Interviewer: The target is a DUF4440 domain-containing protein from Chloroflexota.
Target sequence: MDWVRFMNAGDVERLGSLFMPAAVWIPKDEPALEGWGAISGWFQRVFGSYQYQLSVSDPVVRFAGDWAVESARVLTIVAPLDGTESSTHNGAYTIIWRRRDDELWAIDRYIDDSG
Starting binder: MSISSEEFYYDPERLRELMGREDLSDEEFVEYLYLLAEANGDNPEKQAQFREAAEEYVDYVEARR

Predicted complex (target, then binder):
């Protein structure tokens, strides 16, 4: 999965190629981030302090036309770059995907479902 | 499309049924998004995003007619 690989690399520029300009990201326990400007700002802040390691399991994707909904479980390891103790989180997400005119799929909404 | 969010409530059995299909009809996809909204009734921000996505999908379908 490209978005998981880019998250694990901390690659904000490549992540940007996978998002709709008006995308919405609802992270765990935080308010919604609306638009790539807000989302990329959040990525820059967290990747400046943490290394993320995401492992996705049991993805389920449902298609209609140029839209798709993906649900999956995710294990997230958050390792502070200063070397202090890592944390591990079991969670889930829902991604609403849209196919662009170039036939590539982009994230329209990412919604945390970890509780 | 004649489906509205006011006719849906949390229905985990129906949600699971739709999750068992790879391809959904336009009406089933809208239903799926609204069911996801009702599954998130304790989080207004999440619920609103699923409902807005369903409304946007309805607009997408109607624009193609």
């Amino acid at each position: 999965m490209d978005w998981v690989r880019f998250m694990n690399a901390g690659d904000v520029e490549r992540l940007g190629s996978l998002f709709m300009p008006a995308a919405v990201w609802i992270p765990k326990d935080e308010p919604a981030l609306e638009g790539w400007g807000a989302i990329s700002g959040w990525f820059q802040r967290v990747f400046g302090s943490y290394q993320y390691q995401l492992s996705v399991s049991d993805p389920v994707v449902r298609f209609a036309g140029d839209w798709a909904v993906e649900s999956a479980r995710v294990l997230t390891i958050v390792a502070p770059l200063d070397g202090t103790e890592s944390s591990t989180h079991n969670g889930a997400y829902t991604i609403i995907w849209r196919r662009r005119d170039d036939e590539l799929w982009a994230i329209d909404r990412y919604i945390d479902d970890s509780g | 499309m004649s489906i509205s969010s006011e006719e849906f409530y949390y229905d985990p059995e129906r949600l699971r049924e739709l999750m068992g299909r790879e391809d959904l009809s336009d009406e089933e996809f809208v239903e799926y998004l609204y069911l996801l909204a009702e599954a998130n009734g304790d989080n207004p921000e999440k619920q609103a995003q699923f409902r807005e996505a369903a409304e946007e999908y309805v607009d997408y379908v109607e624009a193609r007619r």
Every structure and every binding outcome discussed here is computed by a structure prediction model; none has been measured in an assay. The first variant combines E22L, Y32I, E45W and Y57V. What does it change?

Designer: In the binder, Glu22 sits in the loop after helix 1, where its backbone pairs with the backbone of the target's Phe63. Tyr32, on helix 2, lies against the target's Arg62 and Val69. On helix 3, Glu45 rests on Pro31 and Ala32 and its side chain hydrogen-bonds to Ala32's backbone, while Tyr57 covers Ala64 and Trp67.

The variant is predicted to diminish binding greatly. Leu22 has no lasting contact, Ile32 only grazes Val69, Trp45 lightly meets Ile26 and Ala32, and Val57 keeps Trp67 but not Ala64. Replacing two tyrosines with smaller side chains probably leaves the target less well covered, though the four replacements can't be separated.

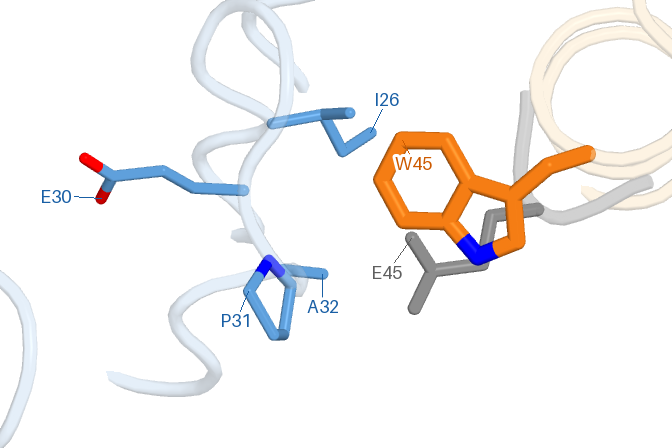
E45W near the target's Pro31 and Ala32, with the old side chain in gray, the new one in orange and the target's residues in blue. In every panel, a dashed line is a polar contact in that particular model; only those that persist from model to model count as bonds in the text.

Interviewer: Next, from the same starting design, come M19W, G20Q, L24Q and K46Y. What are those positions doing?

Designer: Met19, on helix 1, uses its backbone to hydrogen-bond with the target's Arg62, which Gly20 just brushes. Leu24, in the loop, lies on Arg62 and pairs backbone to backbone with Phe63. Lys46, on helix 3, covers Ile26 and Ile111, and its side chain bonds to Asp112's backbone.

Predicted affinity decreases sharply. Yet Trp19 adds Val60, Gln24 keeps its contacts, and Tyr46 keeps its bond while reaching Asp112 and Ser114. Elsewhere, Gln49 loses its backbone bond to Arg109. Losing lysine's positive charge beside acidic Asp112 may matter, but the contacts don't settle it.

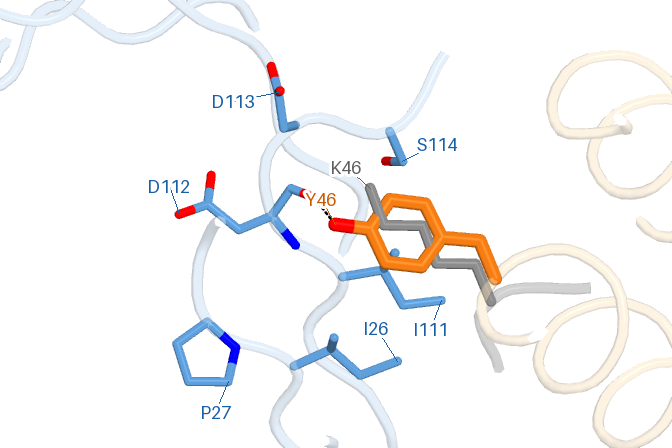
K46Y beside the target's Ile26, Ile111 and Asp112.

Interviewer: The starting design is still the best design so far. What about L24M, K46W and A53L?

Designer: Leu24 and Lys46 have the roles just described. Ala53, on helix 3, is a small residue resting against the target's Arg109.

This variant is predicted to be strongly deleterious. The model can't settle on a placement for it, so there are no new contacts to read. Bulkier side chains at 46 and 53 may be hard to fit, but that is only an inference.

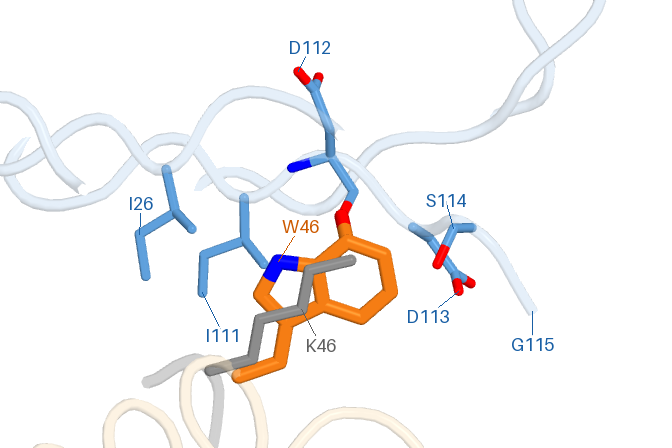
K46W near the target's Ile26, Ile111 and Asp112.

Interviewer: Then F29L, L33Y, L36Q and E45Q, again on the starting design?

Designer: Phe29, on helix 2, is a broad contact: it covers the target's Phe63, Ala64, Trp67, Ala68 and Val69. Leu33 grazes Val69 and Ile96, and Leu36 grazes Val69. Glu45 holds Ala32's backbone.

The model expects much weaker binding, again without a trustworthy placement. Leucine lacks phenylalanine's aromatic ring, a plausible loss beside Trp67, but three other replacements share the blame.

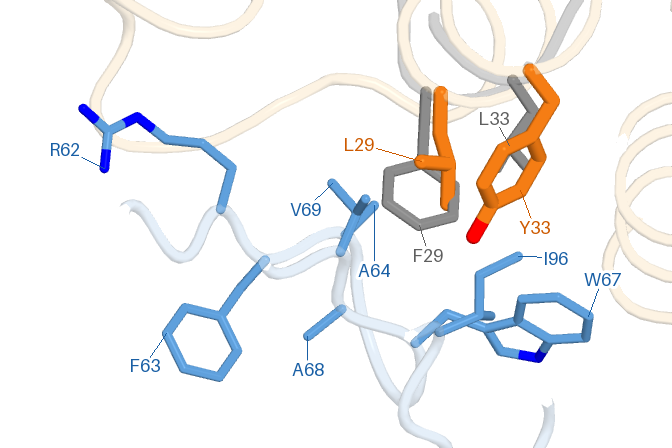
F29L and L33Y facing the target's Phe63, Trp67, Val69 and Ile96.

Interviewer: The next variant has Y32L, F50W and Y57F. How do those compare?

Designer: Tyr32 lies on the target's Arg62 and Val69, and Tyr57 on Ala64 and Trp67. Phe50, on helix 3, covers Thr94, Ile96 and Ile111.

The set is predicted to weaken binding, by a plain margin rather than a huge one. Trp50 and Phe57 keep their predecessors' neighbors, but Leu32 only skims Arg62 and Val69, and Gln49 no longer rests on Arg109. The likeliest reason is the loss of an aromatic ring at 32.

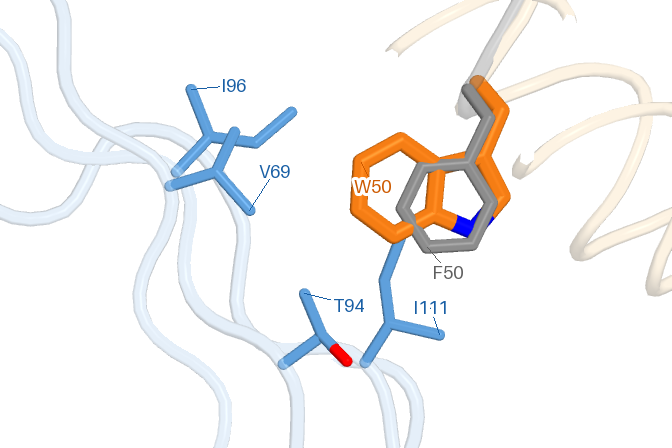
F50W against the target's Thr94, Ile96 and Ile111.

Interviewer: And E22Q, F29V and R64N?

Designer: Glu22 contributes its backbone pairing with the target's Phe63, Phe29 its wide aromatic contact, and Arg64, near the end of helix 3, nothing steady.

Predicted affinity falls steeply. Gln22 loses the pairing and makes only light contact with Val60, Val61 and Arg62. Val29 has no lasting contact, and Asn64 remains idle. Valine is probably too small to fill phenylalanine's place.

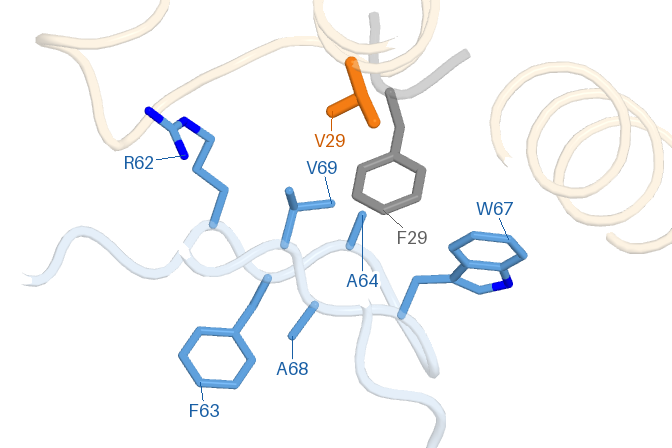
F29V near the target's Phe63, Trp67 and Val69.

Interviewer: Phe29 changes again in the next variant, which has R21Y, E22W and F29Y. What happens?

Designer: Arg21, in the loop, hydrogen-bonds through its backbone to the target's Arg62. Glu22 and Phe29 are as before.

The variant is predicted to be deleterious by a wide margin. Tyr29 keeps most of its surface but leaves Phe63. Tyr21 and Trp22 touch the target only lightly, and both of their backbone bonds are gone. Those lost bonds are a reasonable explanation, though no single replacement can be blamed.

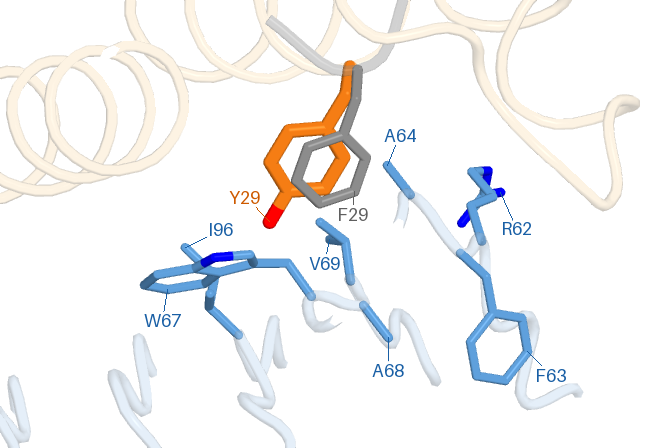
F29Y against the target's Phe63, Ala64, Trp67 and Val69.

Interviewer: Now M19V, S25T, F50Y and A53G, still on the starting design?

Designer: Met19 offers its backbone to the target's Arg62, Ser25 brushes Ala64, Phe50 covers Thr94, Ile96 and Ile111, and Ala53 rests on Arg109.

Binding is predicted to diminish greatly. Val19 and Thr25 behave like the residues they replace. Tyr50 gains a hydrogen bond to Thr94 but gives up Ile96, and Gly53 makes only slight contact. Glycine tends to loosen a helix, which may be part of the problem.

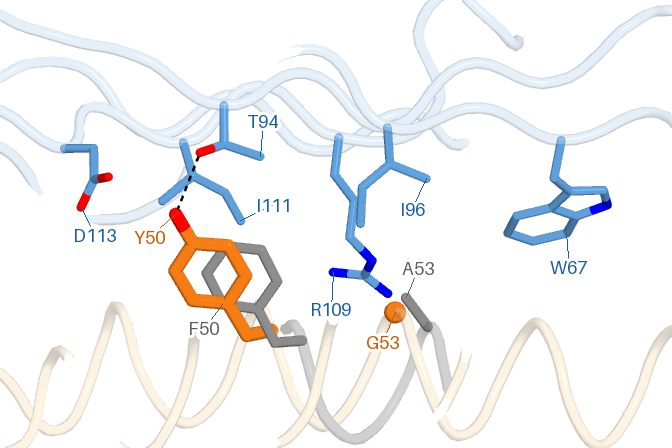
F50Y and A53G near the target's Thr94, Ile96 and Arg109.

Interviewer: F50Y appears once more, now with Y34M and N43H. Does the company it keeps matter?

Designer: Tyr34, on helix 2, and Asn43, in the loop before helix 3, have no steady contact with the target. Phe50 has the three neighbors already named.

This variant is predicted to boost binding, so it becomes the best design so far. Met34 and His43 still don't touch the target. Tyr50 keeps Thr94, Ile96 and Ile111 and adds a hydrogen bond to Thr94. That bond is the likeliest gain, since tyrosine adds a polar group while keeping the ring, but the other two replacements aren't ruled out.

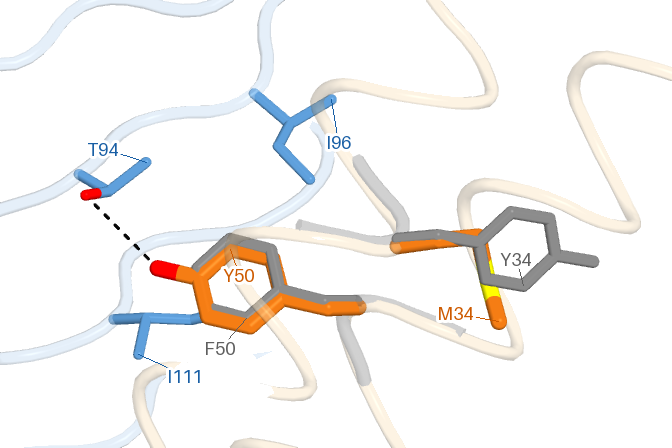
F50Y and Y34M, with the target's Thr94, Ile96 and Ile111.

Interviewer: Building on that design, what do S5V, R21I, D23N and Y32F do?

Designer: Ser5, near the start of the chain, has no steady contact. Arg21 now only brushes the target's Arg62, Asp23 brushes Phe63, and Tyr32 lies on Arg62 and Val69.

Predicted affinity increases again, and all four replacements are carried forward. Ile21 makes a backbone hydrogen bond to Arg62, and Phe32 keeps both of tyrosine's neighbors. Val5 and Asn23 change little in contact, while Leu24 moves off Arg62. Removing a positive charge facing Arg62 may help, though the four arrive together.

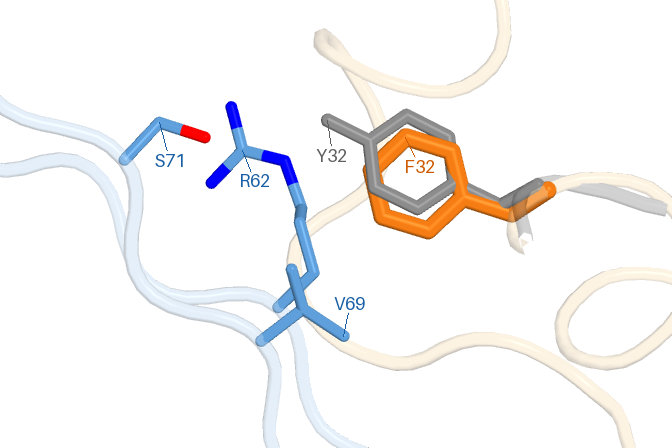
Y32F beside the target's Arg62 and Val69.

Interviewer: From this new best design so far, what about K46N, Q49F, Y50F and Y60E?

Designer: All four are on helix 3. Lys46 now also forms a salt bridge with the target's Asp112. Gln49 covers Val24, Ile26 and Arg109 and bonds to Arg109 through both backbone and side chain. Tyr50 bonds to Thr94, and Tyr60 lies on Asp66 and Trp67, bonding to Asp66's backbone.

The model predicts a large loss of binding. Asn46 keeps only Ile111, Phe49 loses its side-chain bond to Arg109, and Phe50 loses the one to Thr94. Glu60 gains a salt bridge with Arg98, which apparently doesn't repay the polar contacts lost.

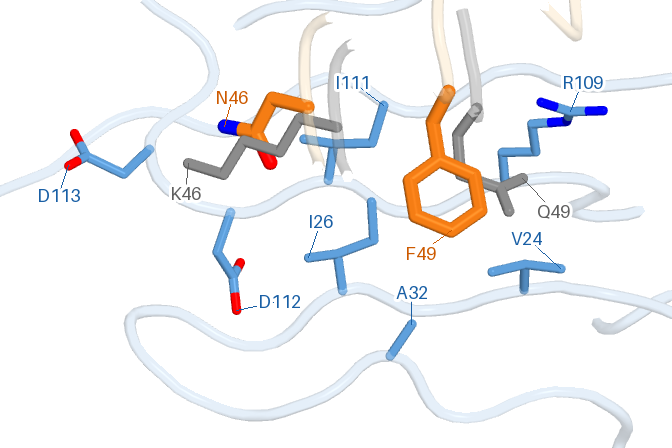
Q49F and K46N near the target's Ile26, Arg109, Ile111 and Asp112.

Interviewer: What about I21F, L24V and E56D?

Designer: Ile21 bonds through its backbone to the target's Arg62, and Leu24 pairs with Phe63's backbone. Glu56, on helix 3, rests on Trp67 and forms a salt bridge with Arg109, despite having acidic Asp108 close by.

The combination is predicted to weaken binding severely, and its placement is too uncertain to interpret. Aspartate keeps the charge but is shorter, so it may reach Arg109 less well.

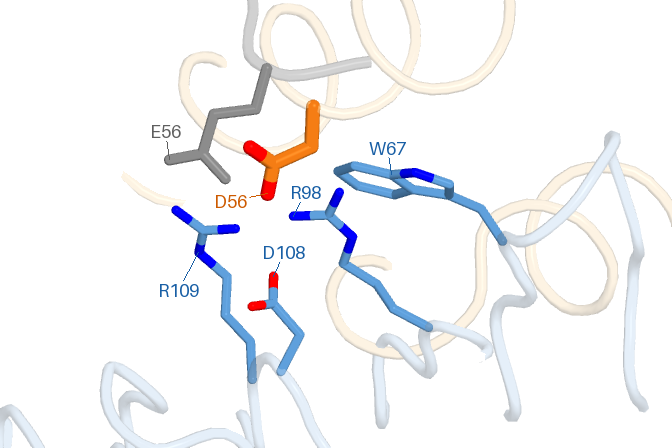
E56D near the target's Trp67, Asp108 and Arg109, with the variant laid onto the earlier design's pose.

Interviewer: Next are G20R, L33F and Q49E. What is at stake?

Designer: Gly20 brushes the target's Arg62, Leu33 grazes Val69 and Ile96, and Gln49 holds Arg109.

Predicted affinity decreases by a large amount, with no dependable pose to show why. Arg20 would bring a positive charge near Arg62, a plausible source of repulsion. Glu49 might be expected to suit Arg109, but the set gives no sign of a benefit.

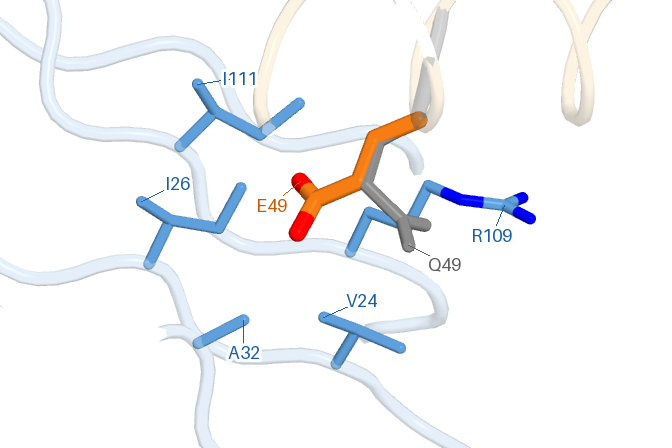
Q49E near the target's Val24, Ile26 and Arg109, with the variant laid onto the earlier design's pose.

Interviewer: Then M19W, E22F and E45W. Where does that leave the interface?

Designer: Met19 touches the target's Val60 and bonds through its backbone to Arg62. Glu22 pairs with Phe63's backbone, and Glu45's side chain bonds to Ala32's backbone.

The variant is predicted to be neutral, so the best design so far stays in place. Trp19 spreads over Val60, Arg62, Val69 and Ser71, Phe22 adds contact with Phe63, and Trp45 moves to Glu30 and Pro31. Against that, Ile21's backbone bond and Lys46's salt bridge disappear. Gains and losses seem to cancel.

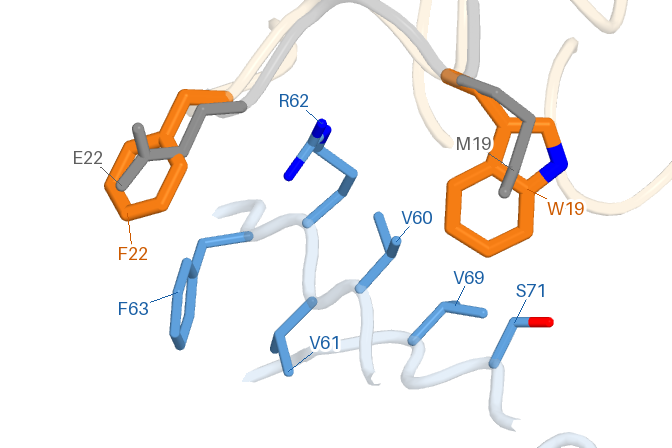
M19W and E22F across the target's Val60, Arg62, Phe63 and Val69.

Interviewer: How about L24V, F29Y and L33M?

Designer: Leu24 has its backbone pairing with the target's Phe63. Phe29 now covers Ala64, Trp67, Ala68 and Val69, and Leu33 grazes Val69 and Ile96.

Binding is predicted to weaken markedly. Val24 preserves the pairing and Met33 makes fuller contact, but Tyr29 keeps only Ala64 and Trp67. Tyrosine's polar hydroxyl probably suits this greasy patch poorly. Lys46 also loses its salt bridge.

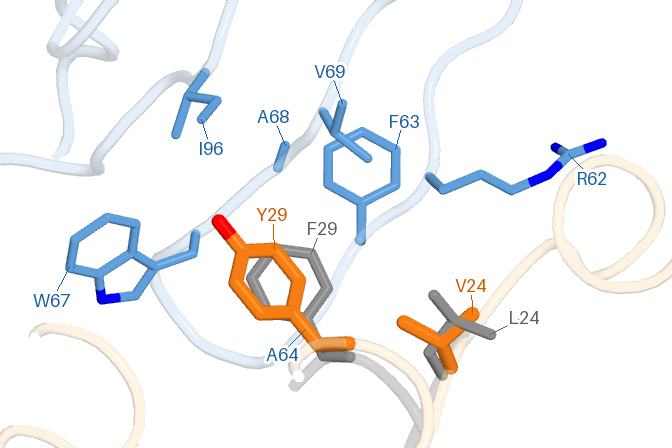
F29Y and L24V near the target's Phe63, Trp67, Ala68 and Val69.

Interviewer: And L18F, I21H, K46R and Y50F?

Designer: Leu18, on helix 1, brushes the target's Arg62, to which Ile21 bonds through its backbone. Lys46 pairs with Asp112, and Tyr50 bonds to Thr94.

The prediction is strongly deleterious, and the model is unsure where the binder sits. Phenylalanine can't make tyrosine's side-chain hydrogen bond, which may contribute. Arg46 keeps the positive charge, so charge alone doesn't rescue the set.

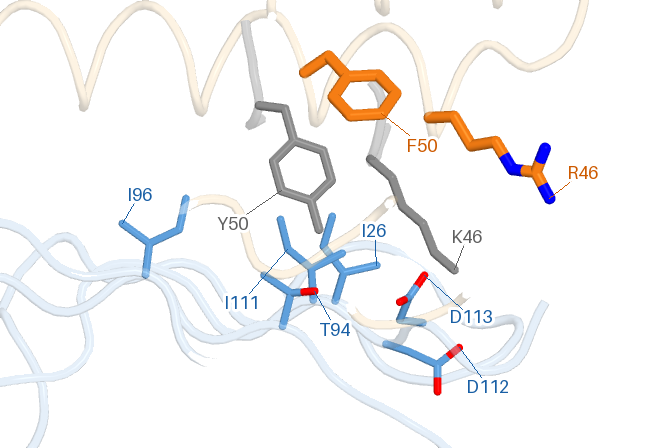
K46R and Y50F near the target's Thr94, Ile111 and Asp112, with the variant laid onto the earlier design's pose.

Interviewer: What do N23L, F32S and Y57M do?

Designer: Asn23 brushes the target's Phe63, Phe32 lies on Arg62 and Val69, and Tyr57 covers Ala64 and Trp67.

Binding is predicted to diminish, clearly though not drastically. The whole binder shifts. Ser32 only grazes Val69, Met57 keeps Trp67 alone, and Leu23 is much like Asn23. New backbone pairings form with Val61, while the backbone bonds from Met19 and Ile21 to Arg62 are lost. Serine is probably too small and polar to replace phenylalanine.

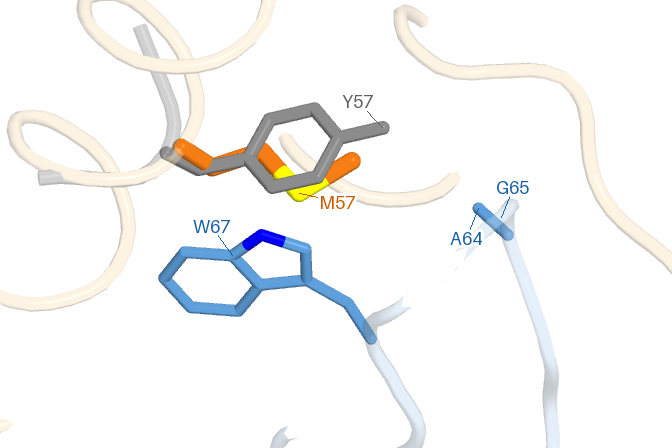
Y57M near the target's Ala64 and Trp67.

Interviewer: And E22Y, A53T, Y57V and Y60N?

Designer: Glu22 pairs with the target's Phe63 through its backbone, Ala53 rests on Arg109, Tyr57 covers Ala64 and Trp67, and Tyr60 lies on Trp67 and bonds to Asp66's backbone.

Predicted affinity drops heavily, with no reliable pose. Two aromatic residues near Trp67 are lost at once, a likely but unproven cause.

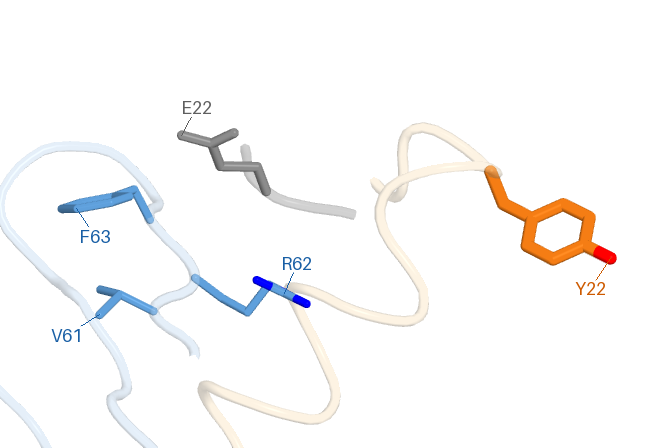
E22Y near the target's Val61, Arg62 and Phe63, with the variant laid onto the earlier design's pose.

Interviewer: Which design finishes as the best, and what does this target want from a binder?

Designer: It is the one carrying S5V, R21I, D23N, Y32F, Y34M, N43H and F50Y, with predicted binding better than the start.
Final design: MSISVEEFYYDPERLRELMGIENLSDEEFVEFLMLLAEANGDHPEKQAQYREAAEEYVDYVEARR

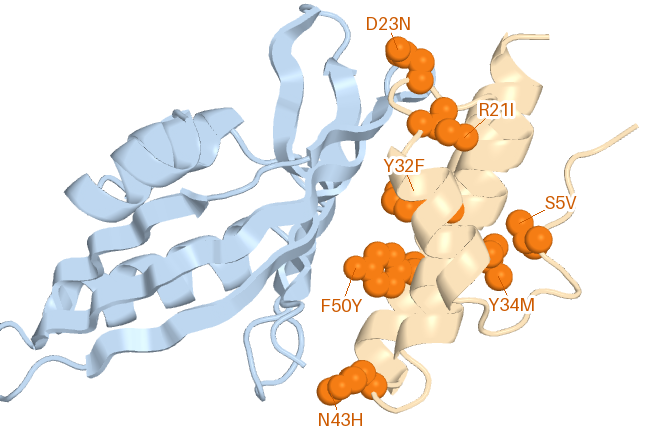
The whole complex, with the target in pale blue, the binder in pale orange and the side chains that differ from the start as orange spheres.

The predictions favor aromatic residues where the binder meets the target's greasy surface. Position 29 favors phenylalanine: leucine, valine and tyrosine all appear in much weaker variants. Position 32 favors a ring, since isoleucine, leucine and serine all come with losses. Tyrosine remains the choice at 57 and 60, around Trp67. At 50, tyrosine can add a bond to Thr94, but it appears in one losing variant as well as the first improvement.

Helix 3 also needs its polar residues: Lys46 for Asp112, Gln49 and Glu56 for Arg109. No substitute tried at these positions helps, and Ala53 is best left small. The loop works largely through its backbone, pairing with Arg62 and Phe63. Isoleucine is favored at 21, while positions 19, 22 and 45 accept large aromatics in one neutral combination.

What to avoid is shrinking the aromatic contacts, giving up the polar partners of Asp112 and Arg109, or adding positive charge near Arg62. Because the replacements always come in groups, these are leanings, not isolated effects.